Interviewer: An arginine ringed by the binder's acidic side chains marks this site on a type II toxin-antitoxin RelE/ParE family toxin from Pseudonocardiaceae.

The target sequence is: MTYSVKVLRPARKVLEKLARAQPKHAEAIEDAIEDLAEEPRPRCGKPLTGVPGVWRIRVGGYRVCYTINDGELLVLVVTISTRDDVYQMLRRYLGQ

The starting minibinder is: QREARIELLKRLARRYAGAGPAFDRALERAAKINLDLTLAVVIMLIAKRLSPEQREETLREVARVFDSESVEDARLIFPQRQ

Predicted complex (target, then binder):
Amino acid sequence: MTYSVKVLRPARKVLEKLARAQPKHAEAIEDAIEDLAEEPRPRCGKPLTGVPGVWRIRVGGYRVCYTINDGELLVLVVTISTRDDVYQMLRRYLGQ
Amino acid sequence: QREARIELLKRLARRYAGAGPAFDRALERAAKINLDLTLAVVIMLIAKRLSPEQREETLREVARVFDSESVEDARLIFPQRQ
């Protein structure tokens, strides 16, 4: 079963910047993102605790955080970062 | 503009996710890193808590202070059609 993979603008901008500065890293990240179309839950990835449908993979020191929508067969790449993941910064302070 | 965007995100998190002052401070820090990303993450965190009507209202609020591409990203984050 093949998923559609979309990269949201904030993550796309990071990838574009990386493609100019560190093209080997950008290529590895792009390859890993493309692979999510065939396997959105790879063995090297992990789900984020407490947030169903949100996953993370690591590629060359980068963390790629994405959502999986099985009903729509859609993977949305939301963040690509090394540290200070905005998602992690915010989720720890939500009470629900 | 920038402040209005941040205040919208704080309101959404407070309204739909029970966020408080510690979240507000974290959101300001996140916005300094990347405000467009912070929007996407806030939407991701609240998406399952919104009714279809609340999603549409949220998209209208986002459209008032963010650009159309940000609205498109937010729409994609919401789960399947009702």
């Amino acid at each position: 079963m093949t998923y559609s993979v979309k990269v949201l603008r904030p993550a796309r901008k990071v990838l574009e910047k990386l493609a100019r500065a560190q093209p080997k890293h950008a290529e590895a990240i792009e390859d890993a993102i493309e692979d999510l179309a065939e396997e959105p839950r790879p063995r090297c990835g992990k789900p984020l605790t407490g947030v169903p449908g949100v996953w993370r993979i690591r590629v060359g020191g980068y963390r790629v955080c994405y959502t999986i929508n099985d009903g729509e067969l859609l993977v949305l790449v939301v963040t690509i970062s090394t540290r200070d993941d905005v998602y992690q910064m915010l989720r720890r302070y939500l009470g629900q | 503009q920038r402040e209005a965007r941040i205040e919208l995100l704080k309101r959404l998190a407070r309204r739909y996710a029970g966020a408080g002052p510690a979240f507000d401070r974290a959101l300001e820090r996140a916005a300094k890193i990347n405000l467009d990303l912070t929007l996407a993450v806030v939407i991701m965190l609240i998406a399952k808590r919104l009714s279809p009507e609340q999603r549409e209202e949220t998209l209208r609020e986002v459209a008032r202070v963010f650009d159309s591409e940000s609205v498109e990203d937010a729409r994609l984050i919401f789960p399947q059609r009702q």

How do they meet?

Designer: Every structure and binding outcome here is computed, not measured. That arginine, target Arg9, meets binder Asp36, Asp67, Glu69, Ser70 and Asp73. The binder's second and third helices cover the target helix running from Val86 to Leu94.

Interviewer: What if binder Phe23 goes to Tyr and Met44 to Ala?

Designer: Phe23 touches target Leu90, Tyr93 and Leu94, and Met44 touches Val54, Thr67, Val78 and Tyr87. This design is predicted to bind far worse. No reliable pose emerges; a buried hydroxyl or a cavity could be responsible.

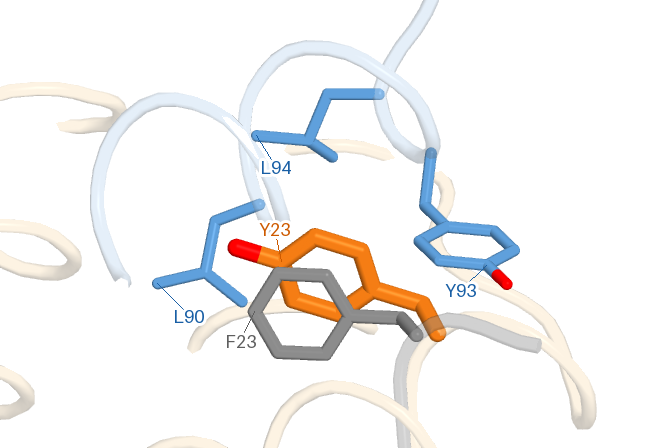
Phe23 to Tyr, with the old side chain gray, the new one orange and target Leu90, Tyr93 and Leu94 blue. Here and below, any dashes link polar atoms that lie close in one sampled model; the text goes by what most predictions agree on, which may be fewer bonds.

Interviewer: And Ala19 to Trp, Leu37 to Phe and Lys48 to Thr?

Designer: Leu37, in helix 3, sits against target Pro10, Val78, Thr79 and Val86; the others graze Leu94 and Pro52. Predicted binding is about the same. Phe37 shifts toward target Tyr87, and Trp19 takes over Leu94 from binder Ala17 and Phe23, perhaps an even trade.

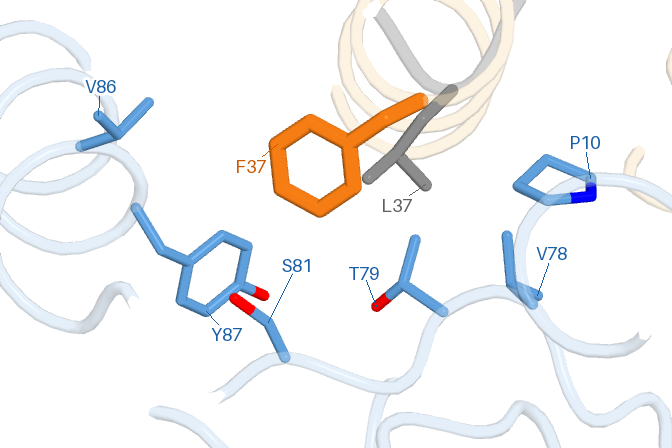
Leu37 to Phe near target Thr79, Val86 and Tyr87.

Interviewer: How about Ala19 to Tyr, Ala26 to Ile and Asp73 to Leu?

Designer: Ala19 brushes target Leu94, Ala26 touches Tyr93, and Asp73, in helix 5, rests on Leu8 and hydrogen-bonds to Arg9's backbone. The result is predicted to bind far worse. Without a trustworthy pose, contacts cannot say why.

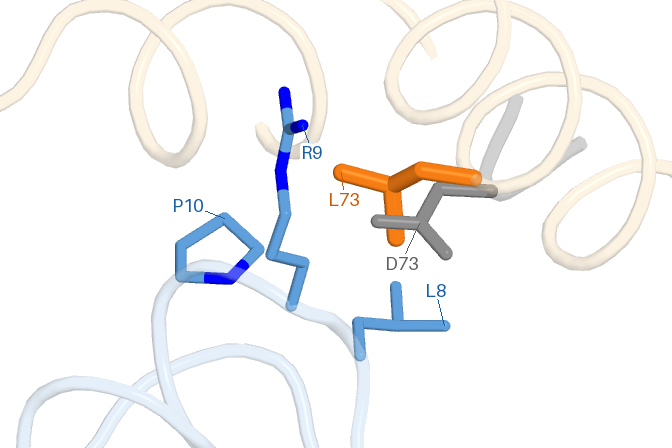
Asp73 to Leu, overlaid on the earlier pose, beside target Leu8, Arg9 and Pro10.

Interviewer: In helix 3, what about Asp36 to Gly and Arg49 to Val?

Designer: Asp36 forms a salt bridge with target Arg9, while Arg49 hardly reaches Gln96. This one is predicted to bind worse. That bridge disappears, as does binder Glu69's with target Arg12, and glycine may also loosen the helix.

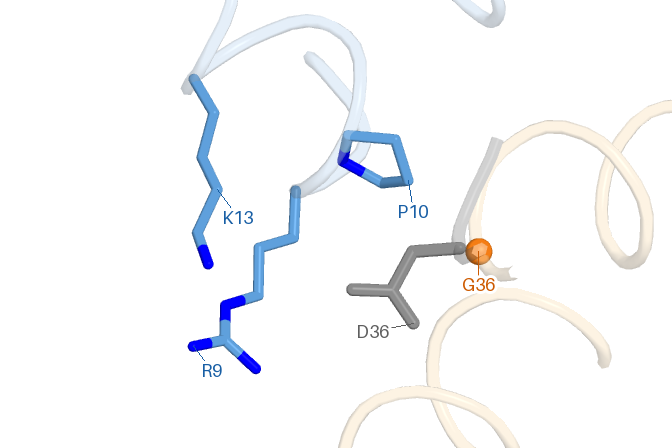
Asp36 to Gly near target Arg9, Pro10 and Lys13.

Interviewer: Gln1 to Ser, Lys32 to Gly and Asp73 to Glu?

Designer: Only Asp73 has steady target contacts, at Leu8 and Arg9. The prediction is essentially unchanged, so the start remains the current lead. Glu73 keeps the backbone hydrogen bond, which probably explains the tolerance.

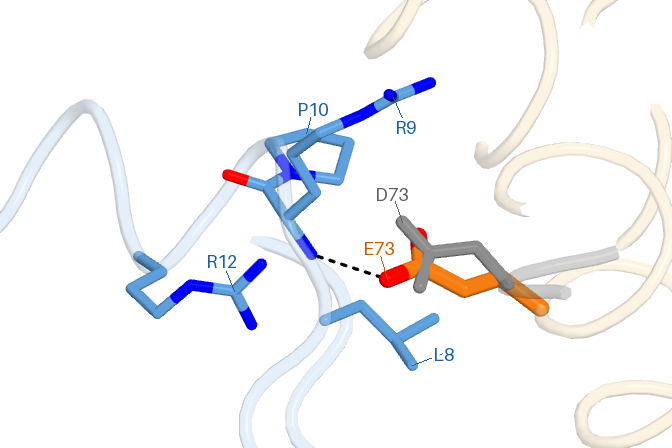
Asp73 to Glu beside target Leu8, Arg9 and Arg12.

Interviewer: Suppose Glu69 goes to Ser and Asp73 to Leu.

Designer: Glu69 pairs with target Arg9 and Arg12, and Asp73 holds Arg9's backbone. The design is predicted to bind worse. Ser69 hydrogen-bonds to Arg9 but lacks charge, and leucine's side chain cannot accept the backbone bond, so lost polar pairing is the likely cost.

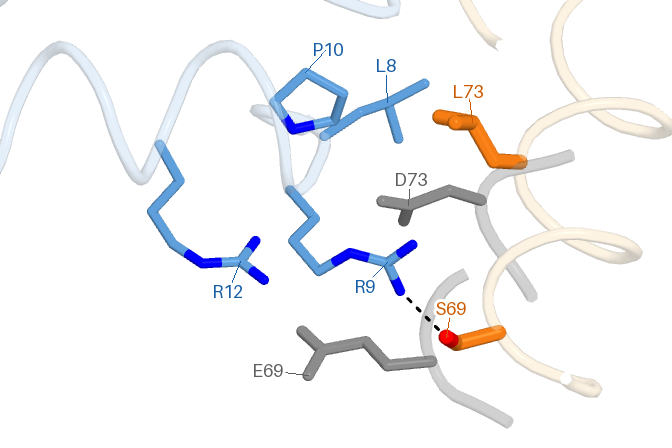
Glu69 to Ser and Asp73 to Leu around target Arg9 and Arg12.

Interviewer: What do Asp36 to Thr and Ser70 to Trp do?

Designer: Both original residues engage target Arg9, and without them the binder is predicted to bind worse. Both newcomers lean on target Pro10 instead, apparently a poor substitute for holding the arginine.

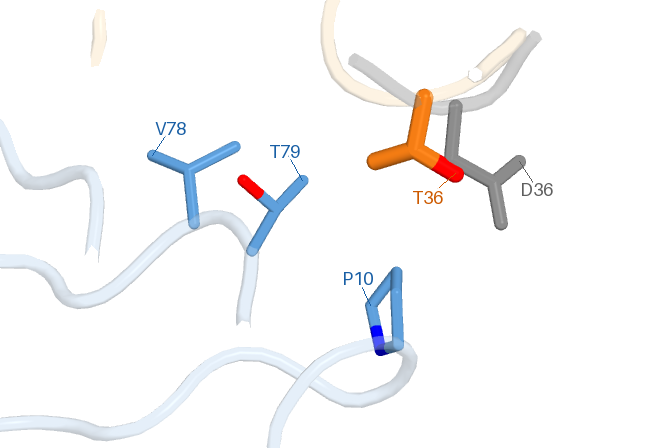
Asp36 to Thr near target Pro10 and Thr79, with the old binder overlaid on the new pose.

Interviewer: And Asp73 to Val with Leu76 to Glu?

Designer: Asp73 bonds to target Arg9, and binder Leu76 touches Lys6 and the target's own Leu76. This pair is predicted to bind worse. Glu76 gains a salt bridge to Lys6, seemingly too little to offset the lost backbone bond and lost bridges to target Arg9 and Arg12.

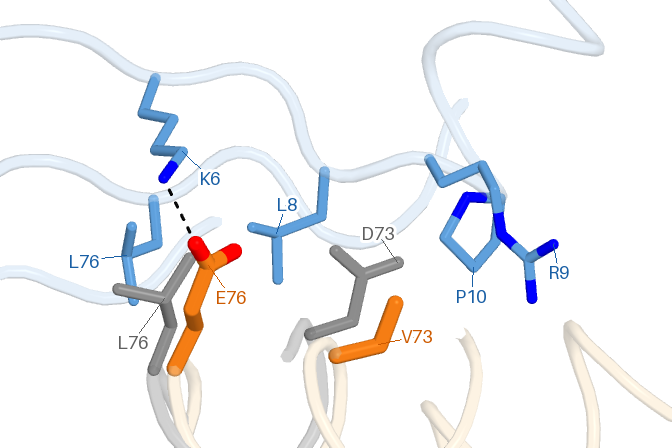
Asp73 to Val and Leu76 to Glu near target Lys6, Leu8 and Pro10.

Interviewer: What about Ala22 to Arg and Arg81 to Tyr?

Designer: Ala22, in helix 2, touches target Tyr93; Arg81, in the tail, skims Glu72. The design is predicted to bind far better and becomes the current lead. Arg22 stays on Tyr93, Tyr81 meets target Thr67, and binder Pro79 and Gln80 gain hydrogen bonds to target Asn69 and Thr67. A better-seated tail may explain it, though neither replacement is tested alone.

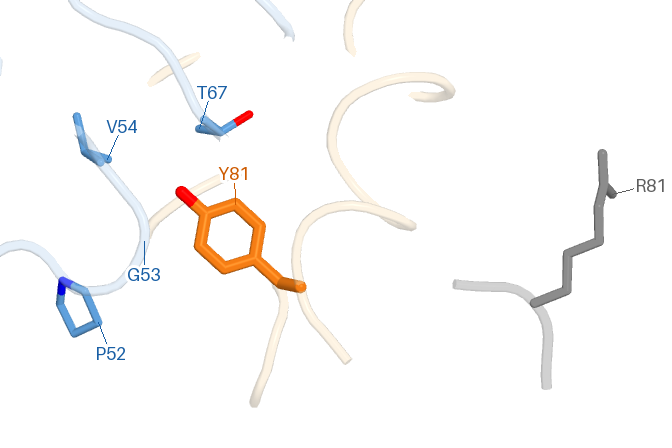
Arg81 to Tyr near target Pro52 and Thr67, with the old binder overlaid on the new pose.

Interviewer: From there, Ser70 to Leu and Asp73 to Glu?

Designer: Both old side chains hydrogen-bond to target Arg9. This version is predicted to bind far worse. Glu73 keeps its bond, but Leu70 settles on target Pro10 and the tail's new bonds vanish. Since Glu73 is tolerated earlier, suspicion falls on losing serine.

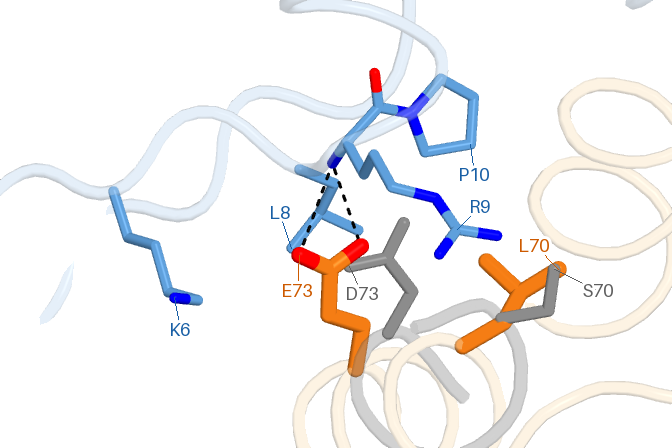
Ser70 to Leu and Asp73 to Glu beside target Leu8, Arg9 and Pro10.

Interviewer: How do Ala17 to Glu and Gln80 to Met fare?

Designer: Ala17 touches target Leu94, and Gln80 hydrogen-bonds to Thr67 and Leu74. Predicted binding holds level, and the current lead stays. Glu17 still touches Leu94, while Met80 lies along the same target strands, perhaps trading hydrogen bonds for packing.

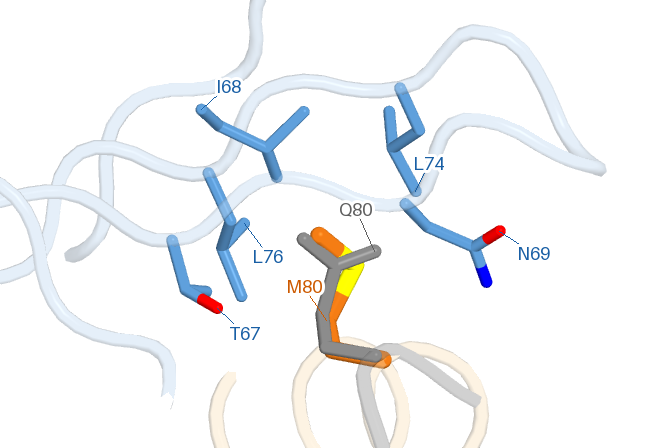
Gln80 to Met against target Thr67, Ile68, Asn69 and Leu74.

Interviewer: Take Met44 to Glu and Leu45 to Ala.

Designer: Met44 now touches target Val78 and Tyr87, and Leu45 touches Leu94. With both replaced, the binder is predicted to bind worse. Glu44 hydrogen-bonds to Tyr87, but Ala45 gives up Leu94 for target Arg91. Partly burying a charge and thinning the hydrophobic cover could each hurt.

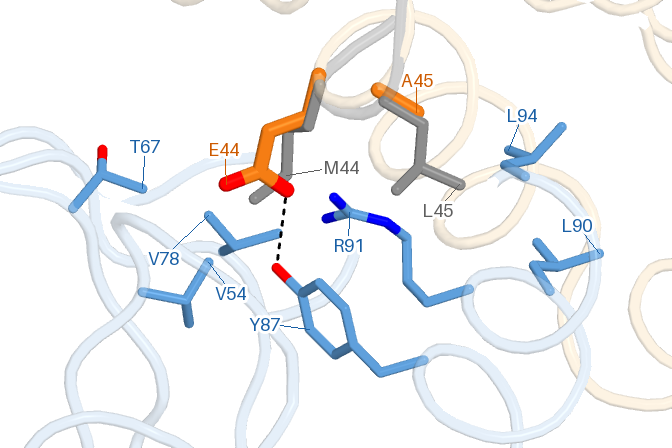
Met44 to Glu and Leu45 to Ala near target Tyr87, Arg91 and Leu94.

Interviewer: And Asn34 to Asp, Ala40 to Phe and Asp73 to Glu?

Designer: Asn34 and Ala40 scarcely reach target Pro10 and Val78, while Asp73 holds Leu8 and Arg9. The combination is predicted to bind better, and all three carry forward. Asp34 pairs with target Lys13, Phe40 covers Leu8 and Pro10, and Glu73 adds a bridge to Arg12. Charge matching and filled space plausibly share the credit.

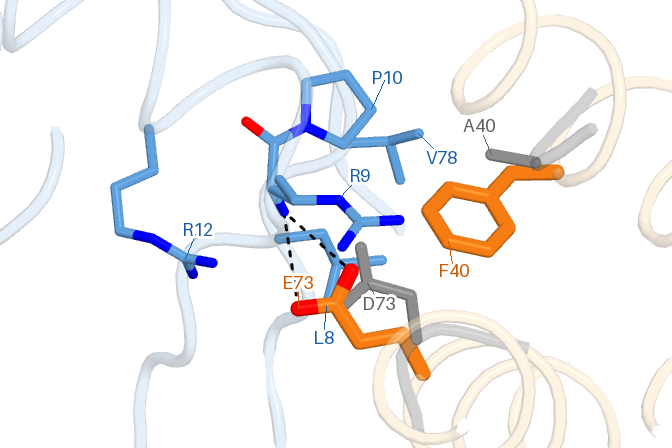
Ala40 to Phe and Asp73 to Glu beside target Leu8, Pro10 and Arg12.

Interviewer: What of Leu37 to Phe with Glu73 to Gln?

Designer: Leu37 touches target Pro10, Thr79 and Val86; Glu73 engages Leu8, Arg9 and Arg12. This design is predicted to bind worse. Neutral Gln73 keeps the backbone bond but loses the Arg12 bridge, and bulky Phe37 may push its neighbours off the target helix.

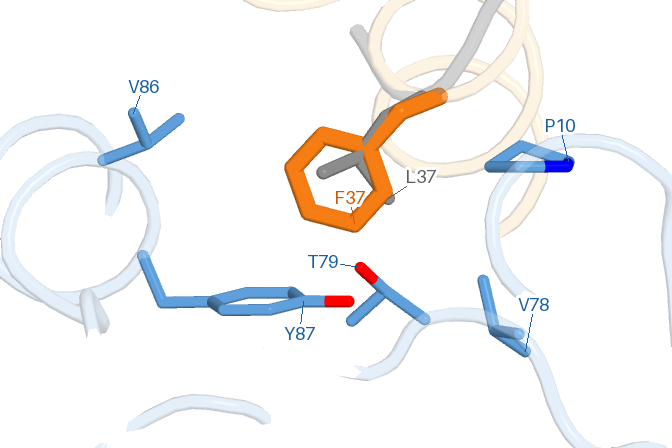
Leu37 to Phe among target Pro10, Val78, Thr79 and Val86.

Interviewer: Ala17 to His, Leu27 to Phe and Leu76 to Asp?

Designer: Ala17 touches target Leu94, Leu27 grazes Leu90, and Leu76 meets target Lys6 and Leu76. The trio is predicted to bind worse. His17 moves to target Tyr93, Phe27 stays marginal, and Asp76 pairs with Lys6. As with glutamate there, an acid may suit this spot less than leucine does.

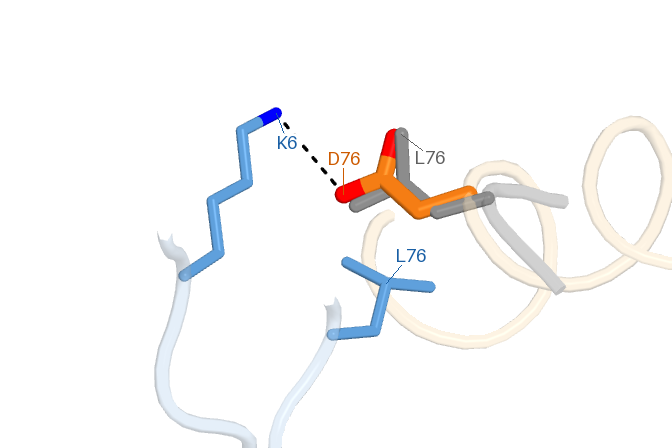
Binder Leu76 to Asp beside target Lys6 and Leu76.

Interviewer: Consider Met44 to Gln and Pro79 to Arg.

Designer: Met44 rests on target Val78 and Tyr87, and Pro79's backbone bonds to Asn69. Predicted to bind better, this becomes the current lead. Gln44 hydrogen-bonds to Tyr87 without glutamate's charge, and Arg79 keeps the backbone bond while pairing with target Glu72. Either could drive the gain.

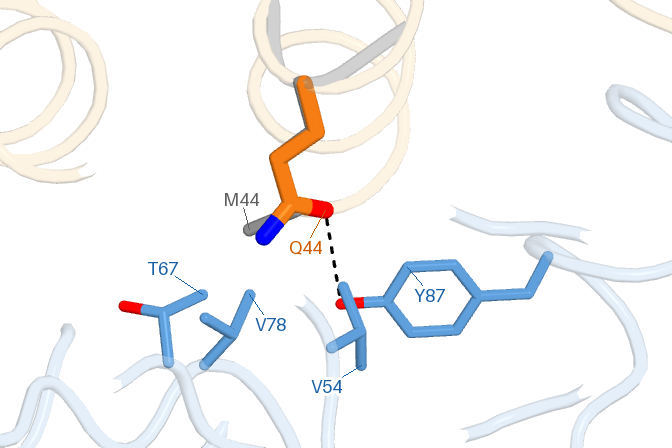
Met44 to Gln near target Val78 and Tyr87.

Interviewer: What if Asp34 returns to Asn and Glu73 to Asp?

Designer: Asp34 now only brushes target Pro10 and Lys13, whereas Glu73 still bridges to Arg12. The reversal is predicted to bind worse. Asn34 remains peripheral and the shorter Asp73 misses Arg12, suggesting that reach matters here.

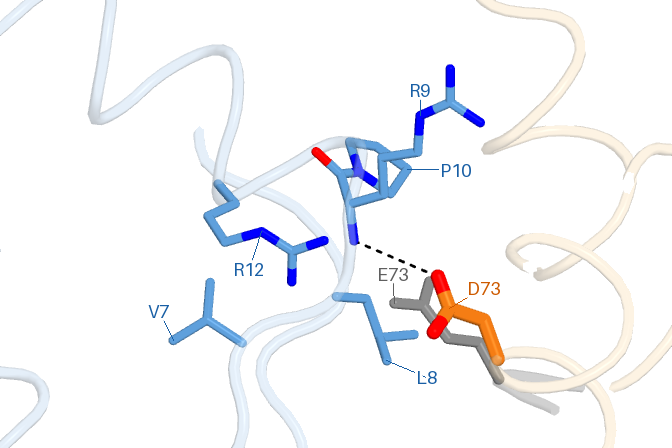
Glu73 to Asp beside target Leu8, Arg9 and Arg12.

Interviewer: And Ala19 to Trp with Gln44 to Leu?

Designer: Ala19 skirts target Gly95 and Gln96, and Gln44 bonds to Tyr87. This design is predicted to bind worse. Trp19 reaches target Leu90 and Leu94, and Leu44 reaches Val54, but that packing apparently cannot replace the Tyr87 bond and binder Arg22's lost hold on Gln96.

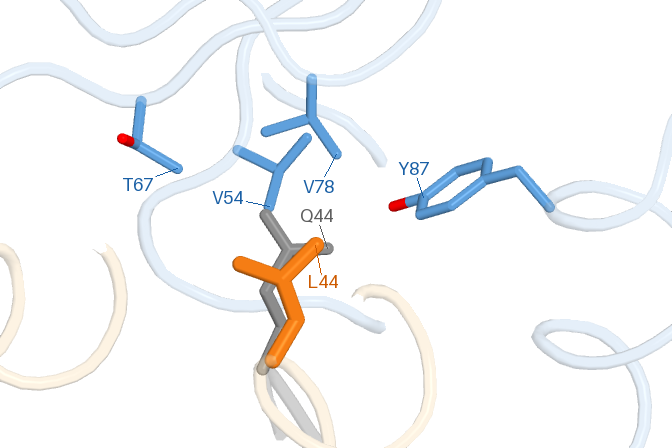
Gln44 to Leu near target Val54 and Tyr87.

Interviewer: Which design comes out best overall?

Designer: The current lead, with this sequence: QREARIELLKRLARRYAGAGPRFDRALERAAKIDLDLTLFVVIQLIAKRLSPEQREETLREVARVFDSESVEEARLIFRQYQ

It carries Ala22 to Arg, Asn34 to Asp, Ala40 to Phe, Met44 to Gln, Asp73 to Glu, Pro79 to Arg and Arg81 to Tyr. It is predicted to bind far better than the start, with a confidently modelled interface.

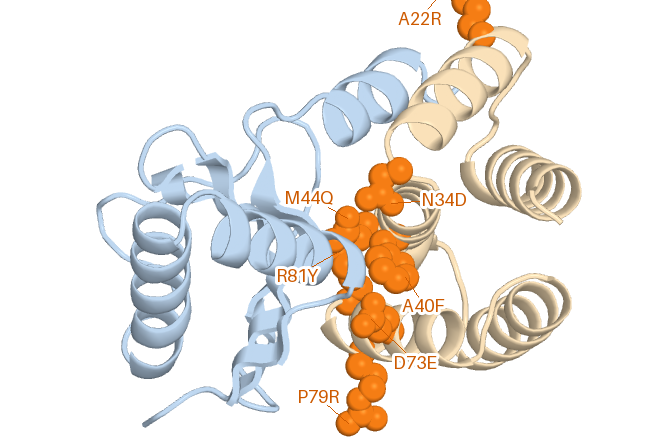
The final complex, with the target pale blue, the binder pale orange and the replaced side chains as orange spheres.

Interviewer: So what does this target want from a binder?

Designer: The predictions favor acids at binder positions 36, 67 and 69 and a small hydroxyl at 70 around target Arg9, with Glu73 reaching both Arg9's backbone and Arg12. They favor hydrophobic Phe23, Leu37, Val41 and Leu45 against the target helix, Phe40 over target Leu8 and Pro10, and neutral, polar Gln44 at target Tyr87. Binder Arg22 lies on target Tyr93, while Arg79, Gln80 and Tyr81 seat the tail against the target's strands and loops.

They disfavor designs that remove the acids at 36, 69 or 73, put bulky hydrophobic residues at 70, or place acids at 44 or 76. Because the replacements come in groups, each single-position preference remains an inference.